Researcher: The target is a hemerythrin-like domain-containing protein: MTQEFDIRTQDMPATMRVLLDEYPRDSWEAHPGFREKTRHWLGAHEMFRRLGELVRRETELYLEKSRASDDFAGRLSYYGNALVANLHGHHTWEDKNYFPELSAADPRFDRGLEILEKDHQELDHVLDSFTRTANRAIKLIHLDENQAHEETGRLHGLAGTIETFLDRHLADEEELAVPIILHHRLRG

The starting design is a 63-residue minibinder: DDDDDDEEIKKIILSSIENILKKLAEDGDEDLKKFIKYSRSLVKYYGDEELYESAEEIIEKYL

Modelled complex:
Amino acid sequence: MTQEFDIRTQDMPATMRVLLDEYPRDSWEAHPGFREKTRHWLGAHEMFRRLGELVRRETELYLEKSRASDDFAGRLSYYGNALVANLHGHHTWEDKNYFPELSAADPRFDRGLEILEKDHQELDHVLDSFTRTANRAIKLIHLDENQAHEETGRLHGLAGTIETFLDRHLADEEELAVPIILHHRLRG
Amino acid sequence: DDDDDDEEIKKIILSSIENILKKLAEDGDEDLKKFIKYSRSLVKYYGDEELYESAEEIIEKYL
């Protein structure tokens, strides 16, 4: 029984995107309902995208022998912990507070919100595997460099999975939530 | 079991900001300015005034 991640590859149903047609991304900044809270929410998503890029870059540098082993271990610990902890806190807050607010405003999109909540559950599984693999790679650096290299190869694959997941998931989340906020003037 | 007022979550946010900014600054990484901006967005998104003030104290070290 091989563990595989059940990462969504299907697009959001077309019915979940009907407000995006009315409020396309390039219209958001100019809309009077686009307020500071929504801008900061989008900014938080950019942090996650950049942390994912940094983590993947560090695994590549180590695998290419362009980063000393102890330096890599420190960077992986800093960037990896930041990615995992902040992303977990962020989507937990969304499930508990943000998505219920959106659902109350427009129940037509409940199926889309459920898809995004399921995404969060699968992302947690990926992040858990990333953490275990990263911890093993760090320990192996001092015990068996060849095995550390192999484990970091596995970690690089997980980092790529996280990056691809975030690109799809965060975009879908933004394209669902922002139109609801603008349409219903949830921020005024 | 988790609460959006959980002081443990706020401590993690502040620690993450400090660790990221410190390492980017030590390396002279081009992304330092971008991460300062994103750290502010994250903190303002939560809307907690004490968290915001604590984060700004950390960020000021790297401006």

Where do they meet?

Modeller: On a helical face of the target, where a nonpolar patch around Met47, Phe48 and Leu51 is bordered by charged residues and by the rings of His40, Tyr78, Tyr79 and Trp93. Binder helix 1 runs along target Tyr78, Ala82 and Asn86, while helix 2 covers target His40 through Leu51. All structures and binding effects here are computed rather than measured, and may be mistaken.

Researcher: Call the best binder so far the reference. Is predicted binding up, down or flat after Tyr38→Trp?

Modeller: Flat, so the reference stays. Either ring, on helix 2, rests against target Glu46, Met47 and Arg50, suggesting room for a larger aromatic but little reward. Elsewhere, binder Asp31 gains a salt bridge to target Arg50, while binder Asp29 loses one to target Arg57.

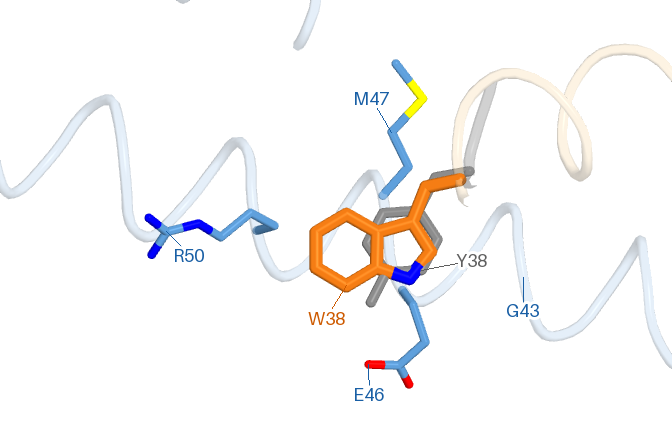
Tyr38→Trp, with the old side chain gray, the new one orange, and target Gly43, Glu46, Met47 and Arg50 blue. Only one of the repeated predictions is pictured each time, with dashes for its possible hydrogen bonds; a bond that most other predictions lack is treated as absent in the text.

Researcher: Does the mutant with Asp2→Ser, Asp4→Phe, Lys23→Val and Ser41→Lys bind more tightly than the reference?

Modeller: No; predicted binding is weaker, with no reliable placement. In the reference, binder Asp2 and Asp4 contribute little contact, Lys23 pairs with target Asp71 and lies across target Tyr78 and Tyr79, and binder Ser41 meets target His40. Valine may be too short, or lysine unwelcome beside histidine, but the effects cannot be separated.

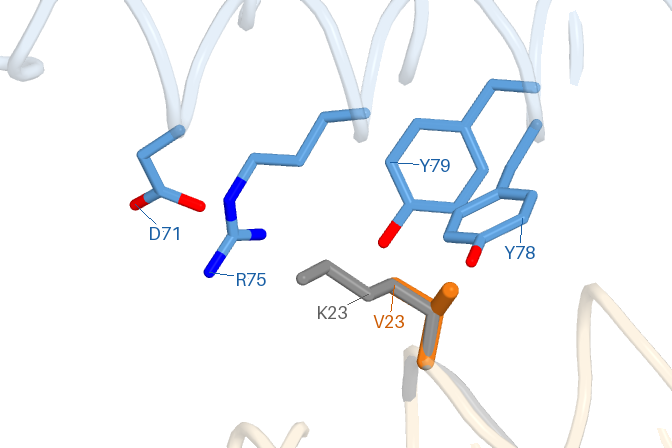
Lys23→Val, overlaid on the reference pose, with target Asp71, Arg75, Tyr78 and Tyr79.

Researcher: Does Phe35→His hold the target more tightly than the reference does?

Modeller: No, less tightly in the prediction, and its pose is uncertain. Phe35 on helix 2 sits against target Met47, Arg50 and Leu51. That largely greasy surface probably suits a phenyl ring better than a smaller, polar imidazole.

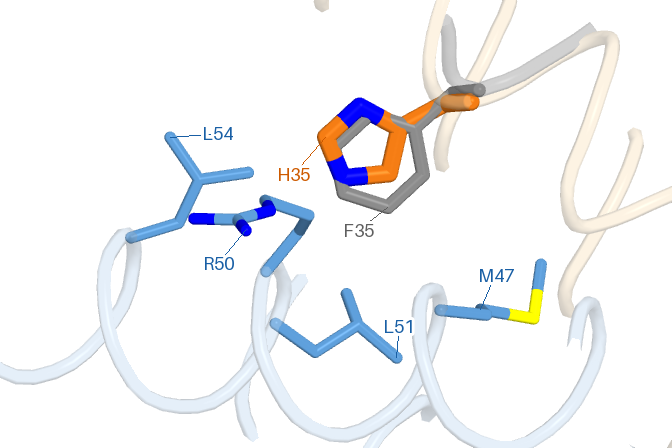
Phe35→His, overlaid on the reference pose, with target Met47, Arg50, Leu51 and Leu54.

Researcher: Would ordering Lys44→Ala with Tyr45→Ser give me a better binder?

Modeller: Yes, a far better one is predicted, and it becomes the reference. On helix 2, Ala44 keeps lysine's contact with target His40. Binder Tyr45 presses against target His40, Trp41, His90 and Trp93, whereas serine only grazes that area, and binder Leu42 now reaches target Phe48. Less bulk may let the helix settle more closely, though either replacement could be responsible.

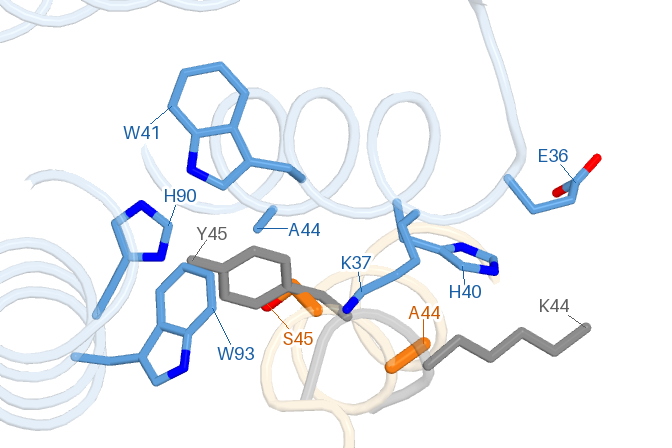
Lys44→Ala and Tyr45→Ser near target His40, Trp41, His90 and Trp93.

Researcher: Up, down or flat after Ile13→Gln, Asp27→Gln, Asp29→Tyr and Tyr46→Glu?

Modeller: Sharply down in the prediction, with no dependable pose. Binder Ile13 and Asp29 make little contact in the reference, but Asp27 forms a salt bridge with target Arg75. Binder Tyr46 lies against target Gly89 and Trp93 and hydrogen-bonds to the target His90 backbone. Removing the charge pair or putting a carboxylate beside tryptophan could each cost.

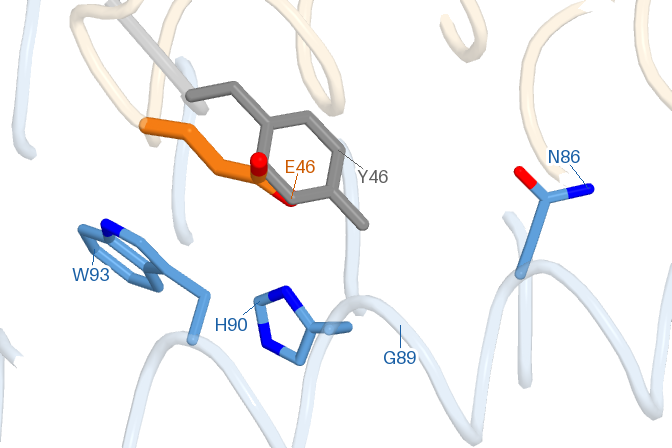
Tyr46→Glu near target Asn86, Gly89, His90 and Trp93.

Researcher: Is binding tighter with Ile12→Val, Ser16→Gly, Leu42→Phe and Tyr46→Leu?

Modeller: No; modelled binding is much weaker. Valine meets target Ala85 more fully, and phenylalanine adds target His90 to leucine's contacts. However, glycine loses serine's hydrogen bond to target Asn86, and binder Leu46 loses tyrosine's bond to the target backbone, only brushing target Trp93. Those losses, or glycine's tendency to loosen helices, may outweigh the added packing.

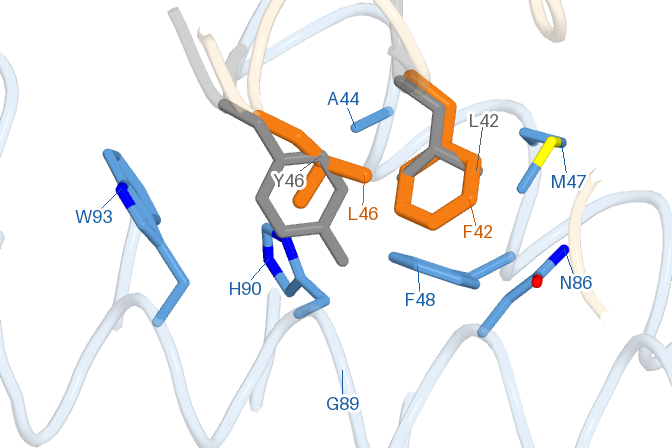
Leu42→Phe and Tyr46→Leu near target Met47, Phe48, Asn86, His90 and Trp93.

Researcher: Does Ser41→Leu bind more tightly than the reference does?

Modeller: No, less tightly, as computed. Both side chains touch target His40 and Gly43, and contacts even appear elsewhere, including a salt bridge from binder Asp6 to target Lys96. The contacts do not explain the drop.

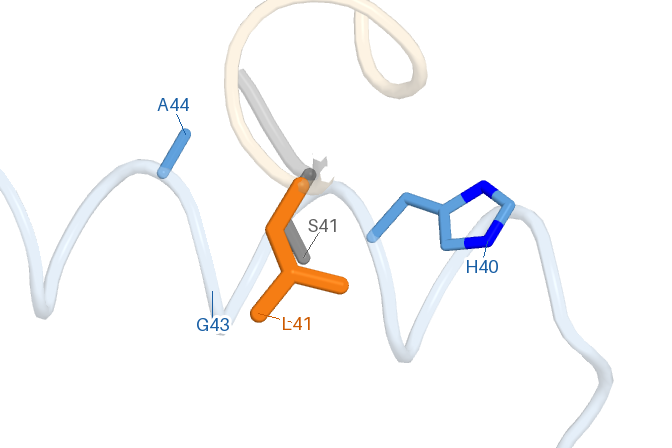
Ser41→Leu beside target His40, Gly43 and Ala44.

Researcher: Would ordering Asp2→Ala, Phe35→Leu, Tyr38→Asp and Leu42→Trp improve on what I have?

Modeller: No, a far worse binder is expected, with no trustworthy pose. Binder Leu42 fits among target Ala44, Met47, Phe48 and Asn86, where tryptophan may be too large. Aspartate could repel target Glu46, and both rings against target Arg50 are gone. Any of these could contribute.

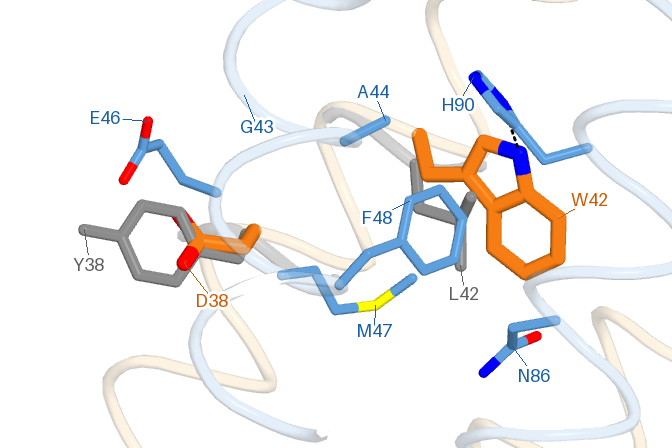
Leu42→Trp and Tyr38→Asp near target Ala44, Glu46, Met47, Phe48 and Asn86.

Researcher: Up, down or flat after Lys23→Phe?

Modeller: Up in the prediction, making this the reference. On helix 1, lysine pairs with target Asp71 but also sits near the positive target Arg75. Phenylalanine gives up the salt bridge and lies against target Arg75, Tyr78 and Tyr79. Aromatic packing and relief of repulsion plausibly outweigh that loss, even as binder Ser16 and Ile20 slip off target Ala82. The earlier valine also removes the charge, but offers no ring.

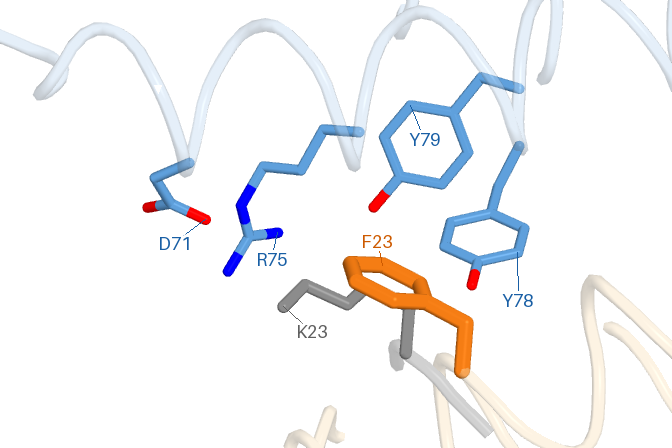
Lys23→Phe among target Asp71, Arg75, Tyr78 and Tyr79.

Researcher: Does the mutant with Ile12→Met, Tyr38→Lys, Ser41→Thr and Ser45→Asn bind more tightly?

Modeller: No; binding is predicted to be much weaker, and the binder cannot be placed reliably. All four original residues touch the target. Trading tyrosine's ring for a positive charge near target Arg50 is one suspect, but nothing isolates it.

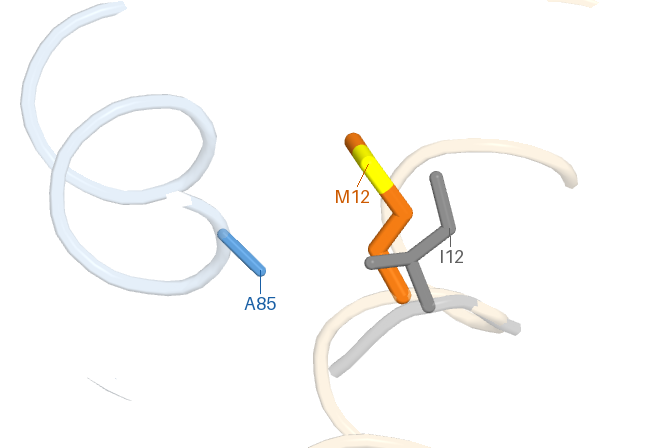
Ile12→Met, overlaid on the reference pose, beside target Ala85.

Researcher: Do Ile12→Lys, Ser15→Glu, Tyr38→Trp and Ser41→Asp make it hold the target more tightly?

Modeller: Yes, more tightly as modelled, and all four join the reference. Binder Asp41 adds a hydrogen bond to target His40, and binder Trp38 extends to target Gly43. Binder Lys12 only skims target Ala85, where isoleucine rests, and position 15 still has no lasting contact. Since tryptophan alone is flat in the starting design, the aspartate–histidine pairing is an attractive but unproven explanation.

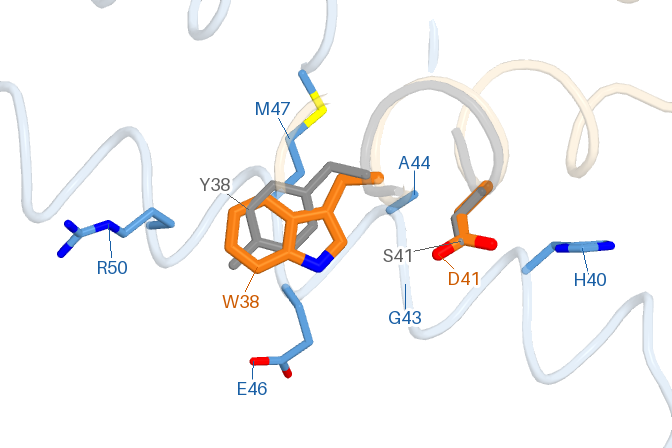
Tyr38→Trp and Ser41→Asp near target His40, Gly43, Glu46, Met47 and Arg50.

Researcher: Would ordering Ile9→Val, Asn19→Phe, Phe35→Tyr and Ser45→Ala give me a better binder?

Modeller: No, a far worse one, by prediction. Binder Tyr35 keeps target Met47 and Leu51 but loses Arg50 and Leu54, perhaps because its hydroxyl suits that patch poorly. Valine trades target His88 and Thr92 for Gly89, and alanine draws back from target His40 and Trp41. Binder Phe19 adds target Asn81, apparently without compensating.

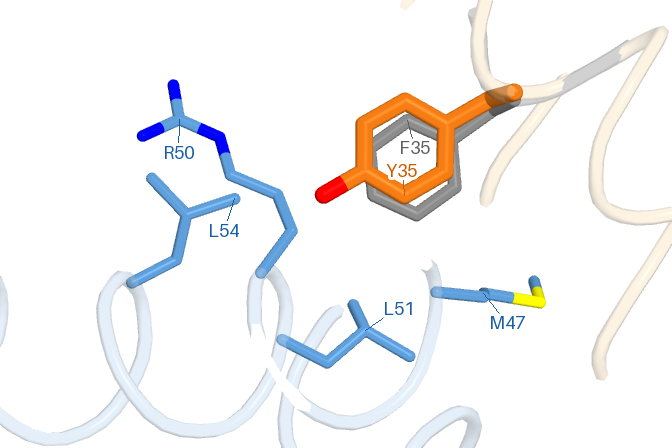
Phe35→Tyr beside target Met47, Arg50, Leu51 and Leu54.

Researcher: Up, down or flat after Ser16→Thr, Asn19→Lys, Ile20→Leu and Tyr46→Gln?

Modeller: Up, as predicted, and all four carry forward. Threonine keeps the hydrogen bond to target Asn86 and adds packing against target Asn81 and Ala85. Leucine spreads from target Tyr79 onto Tyr78 and Ala82, while lysine stays on target Tyr78. Glutamine loses tyrosine's bonds to the target backbone, but its own backbone bonds to target Trp93. A snugger helix 1 may explain the shared gain.

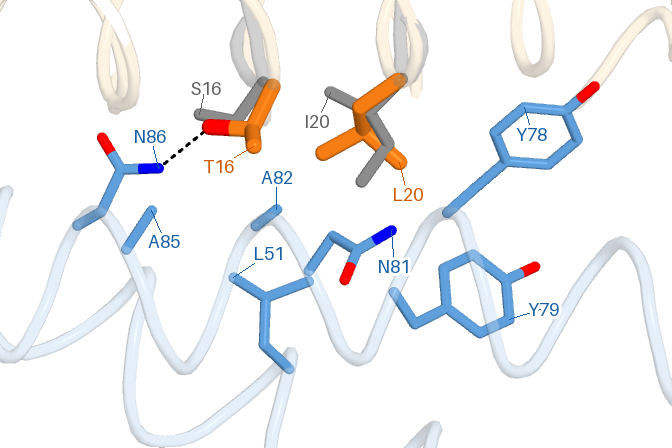
Ser16→Thr and Ile20→Leu near target Tyr78, Tyr79, Asn81, Ala82, Ala85 and Asn86.

Researcher: Is binding tighter than the reference's with Ile13→Ala and Leu42→Asn?

Modeller: No; computed binding is far weaker, and no convincing pose emerges. Alanine shortens a side chain resting on target Asn86, and asparagine puts a polar amide where leucine meets target Met47 and Phe48. Lost hydrophobic packing at either position is a likely cause.

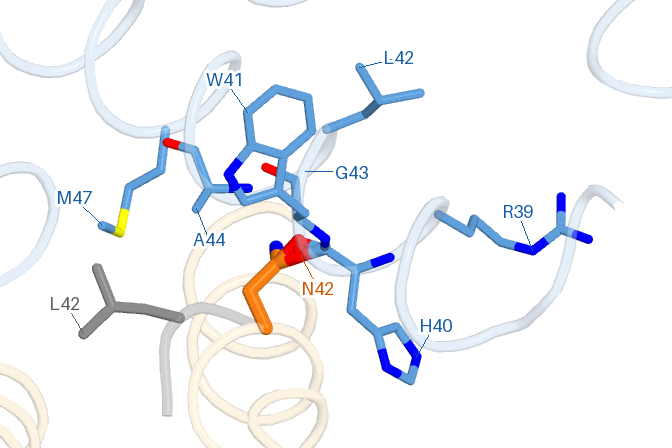
Binder Leu42→Asn, shown with target His40, Trp41, Gly43, Ala44 and Met47.

Researcher: Does Ser39→Thr bind more tightly than the reference does?

Modeller: No, about as tightly in the prediction, so serine stays. Either residue on helix 2 only grazes target Met47, so the extra methyl probably has little to work with.

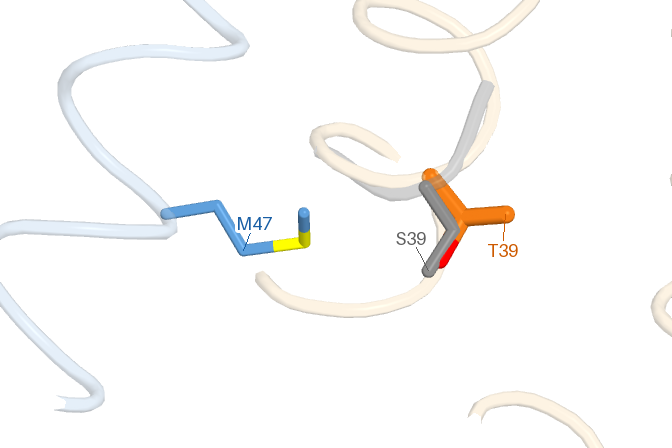
Ser39→Thr beside target Met47.

Researcher: Would ordering Asp3→Asn with Glu30→Asp give me a better binder?

Modeller: No, an equivalent one is predicted, and the reference stands. Neither position, one early in helix 1 and one in the loop, holds a target contact before or after.

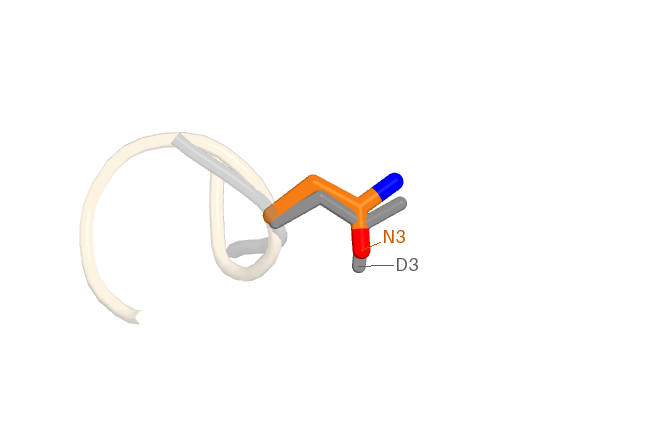
Asp3→Asn, with no target residue near enough to draw.

Researcher: Which design comes out best overall?

Modeller: The reference completed by Ser16→Thr, Asn19→Lys, Ile20→Leu and Tyr46→Gln, which has a confidently modelled interface and is predicted to bind far better than the start: DDDDDDEEIKKKILETIEKLLKFLAEDGDEDLKKFIKWSRDLVASQGDEELYESAEEIIEKYL

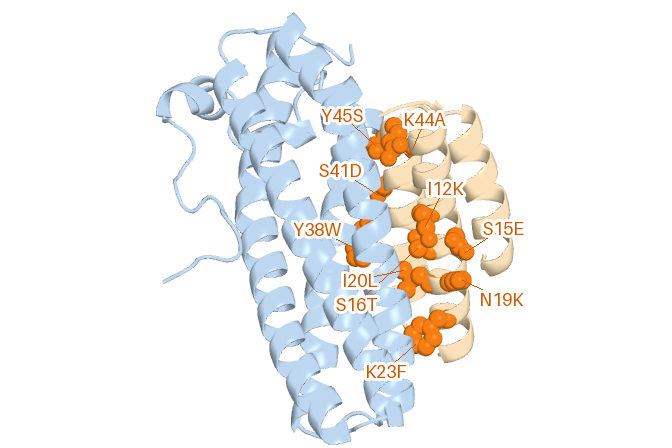
The final complex, with the target pale blue, the binder pale orange and side chains that differ from the start as orange spheres.

Researcher: What does this target want from a binder?

Modeller: The predictions favor a hydrophobic center on helix 2: Phe35, an aromatic at 38 and Leu42, all around target Met47. Beside target His40 and Trp41, they favor small residues at binder positions 44 and 45 and a hydrogen-bonding aspartate at 41, though that evidence comes from combined replacements.

On helix 1, they favor Phe23 against target Arg75, Tyr78 and Tyr79, a gain seen on its own. Binder Leu20 and Thr16 extend that packing, with threonine bonding to target Asn86. At the rim, binder Asp6, Asp27 and Asp31 pair with target Lys96, Arg75 and Arg50, respectively.

The predictions argue against histidine at binder position 35 and leucine at 41. Less directly, they disfavor tyrosine or leucine at 35, charge at 38, aromatic or polar residues at 42, and glycine at 16. Fit seems to matter more than added contact, since a smaller side chain can belong to the better predicted binder.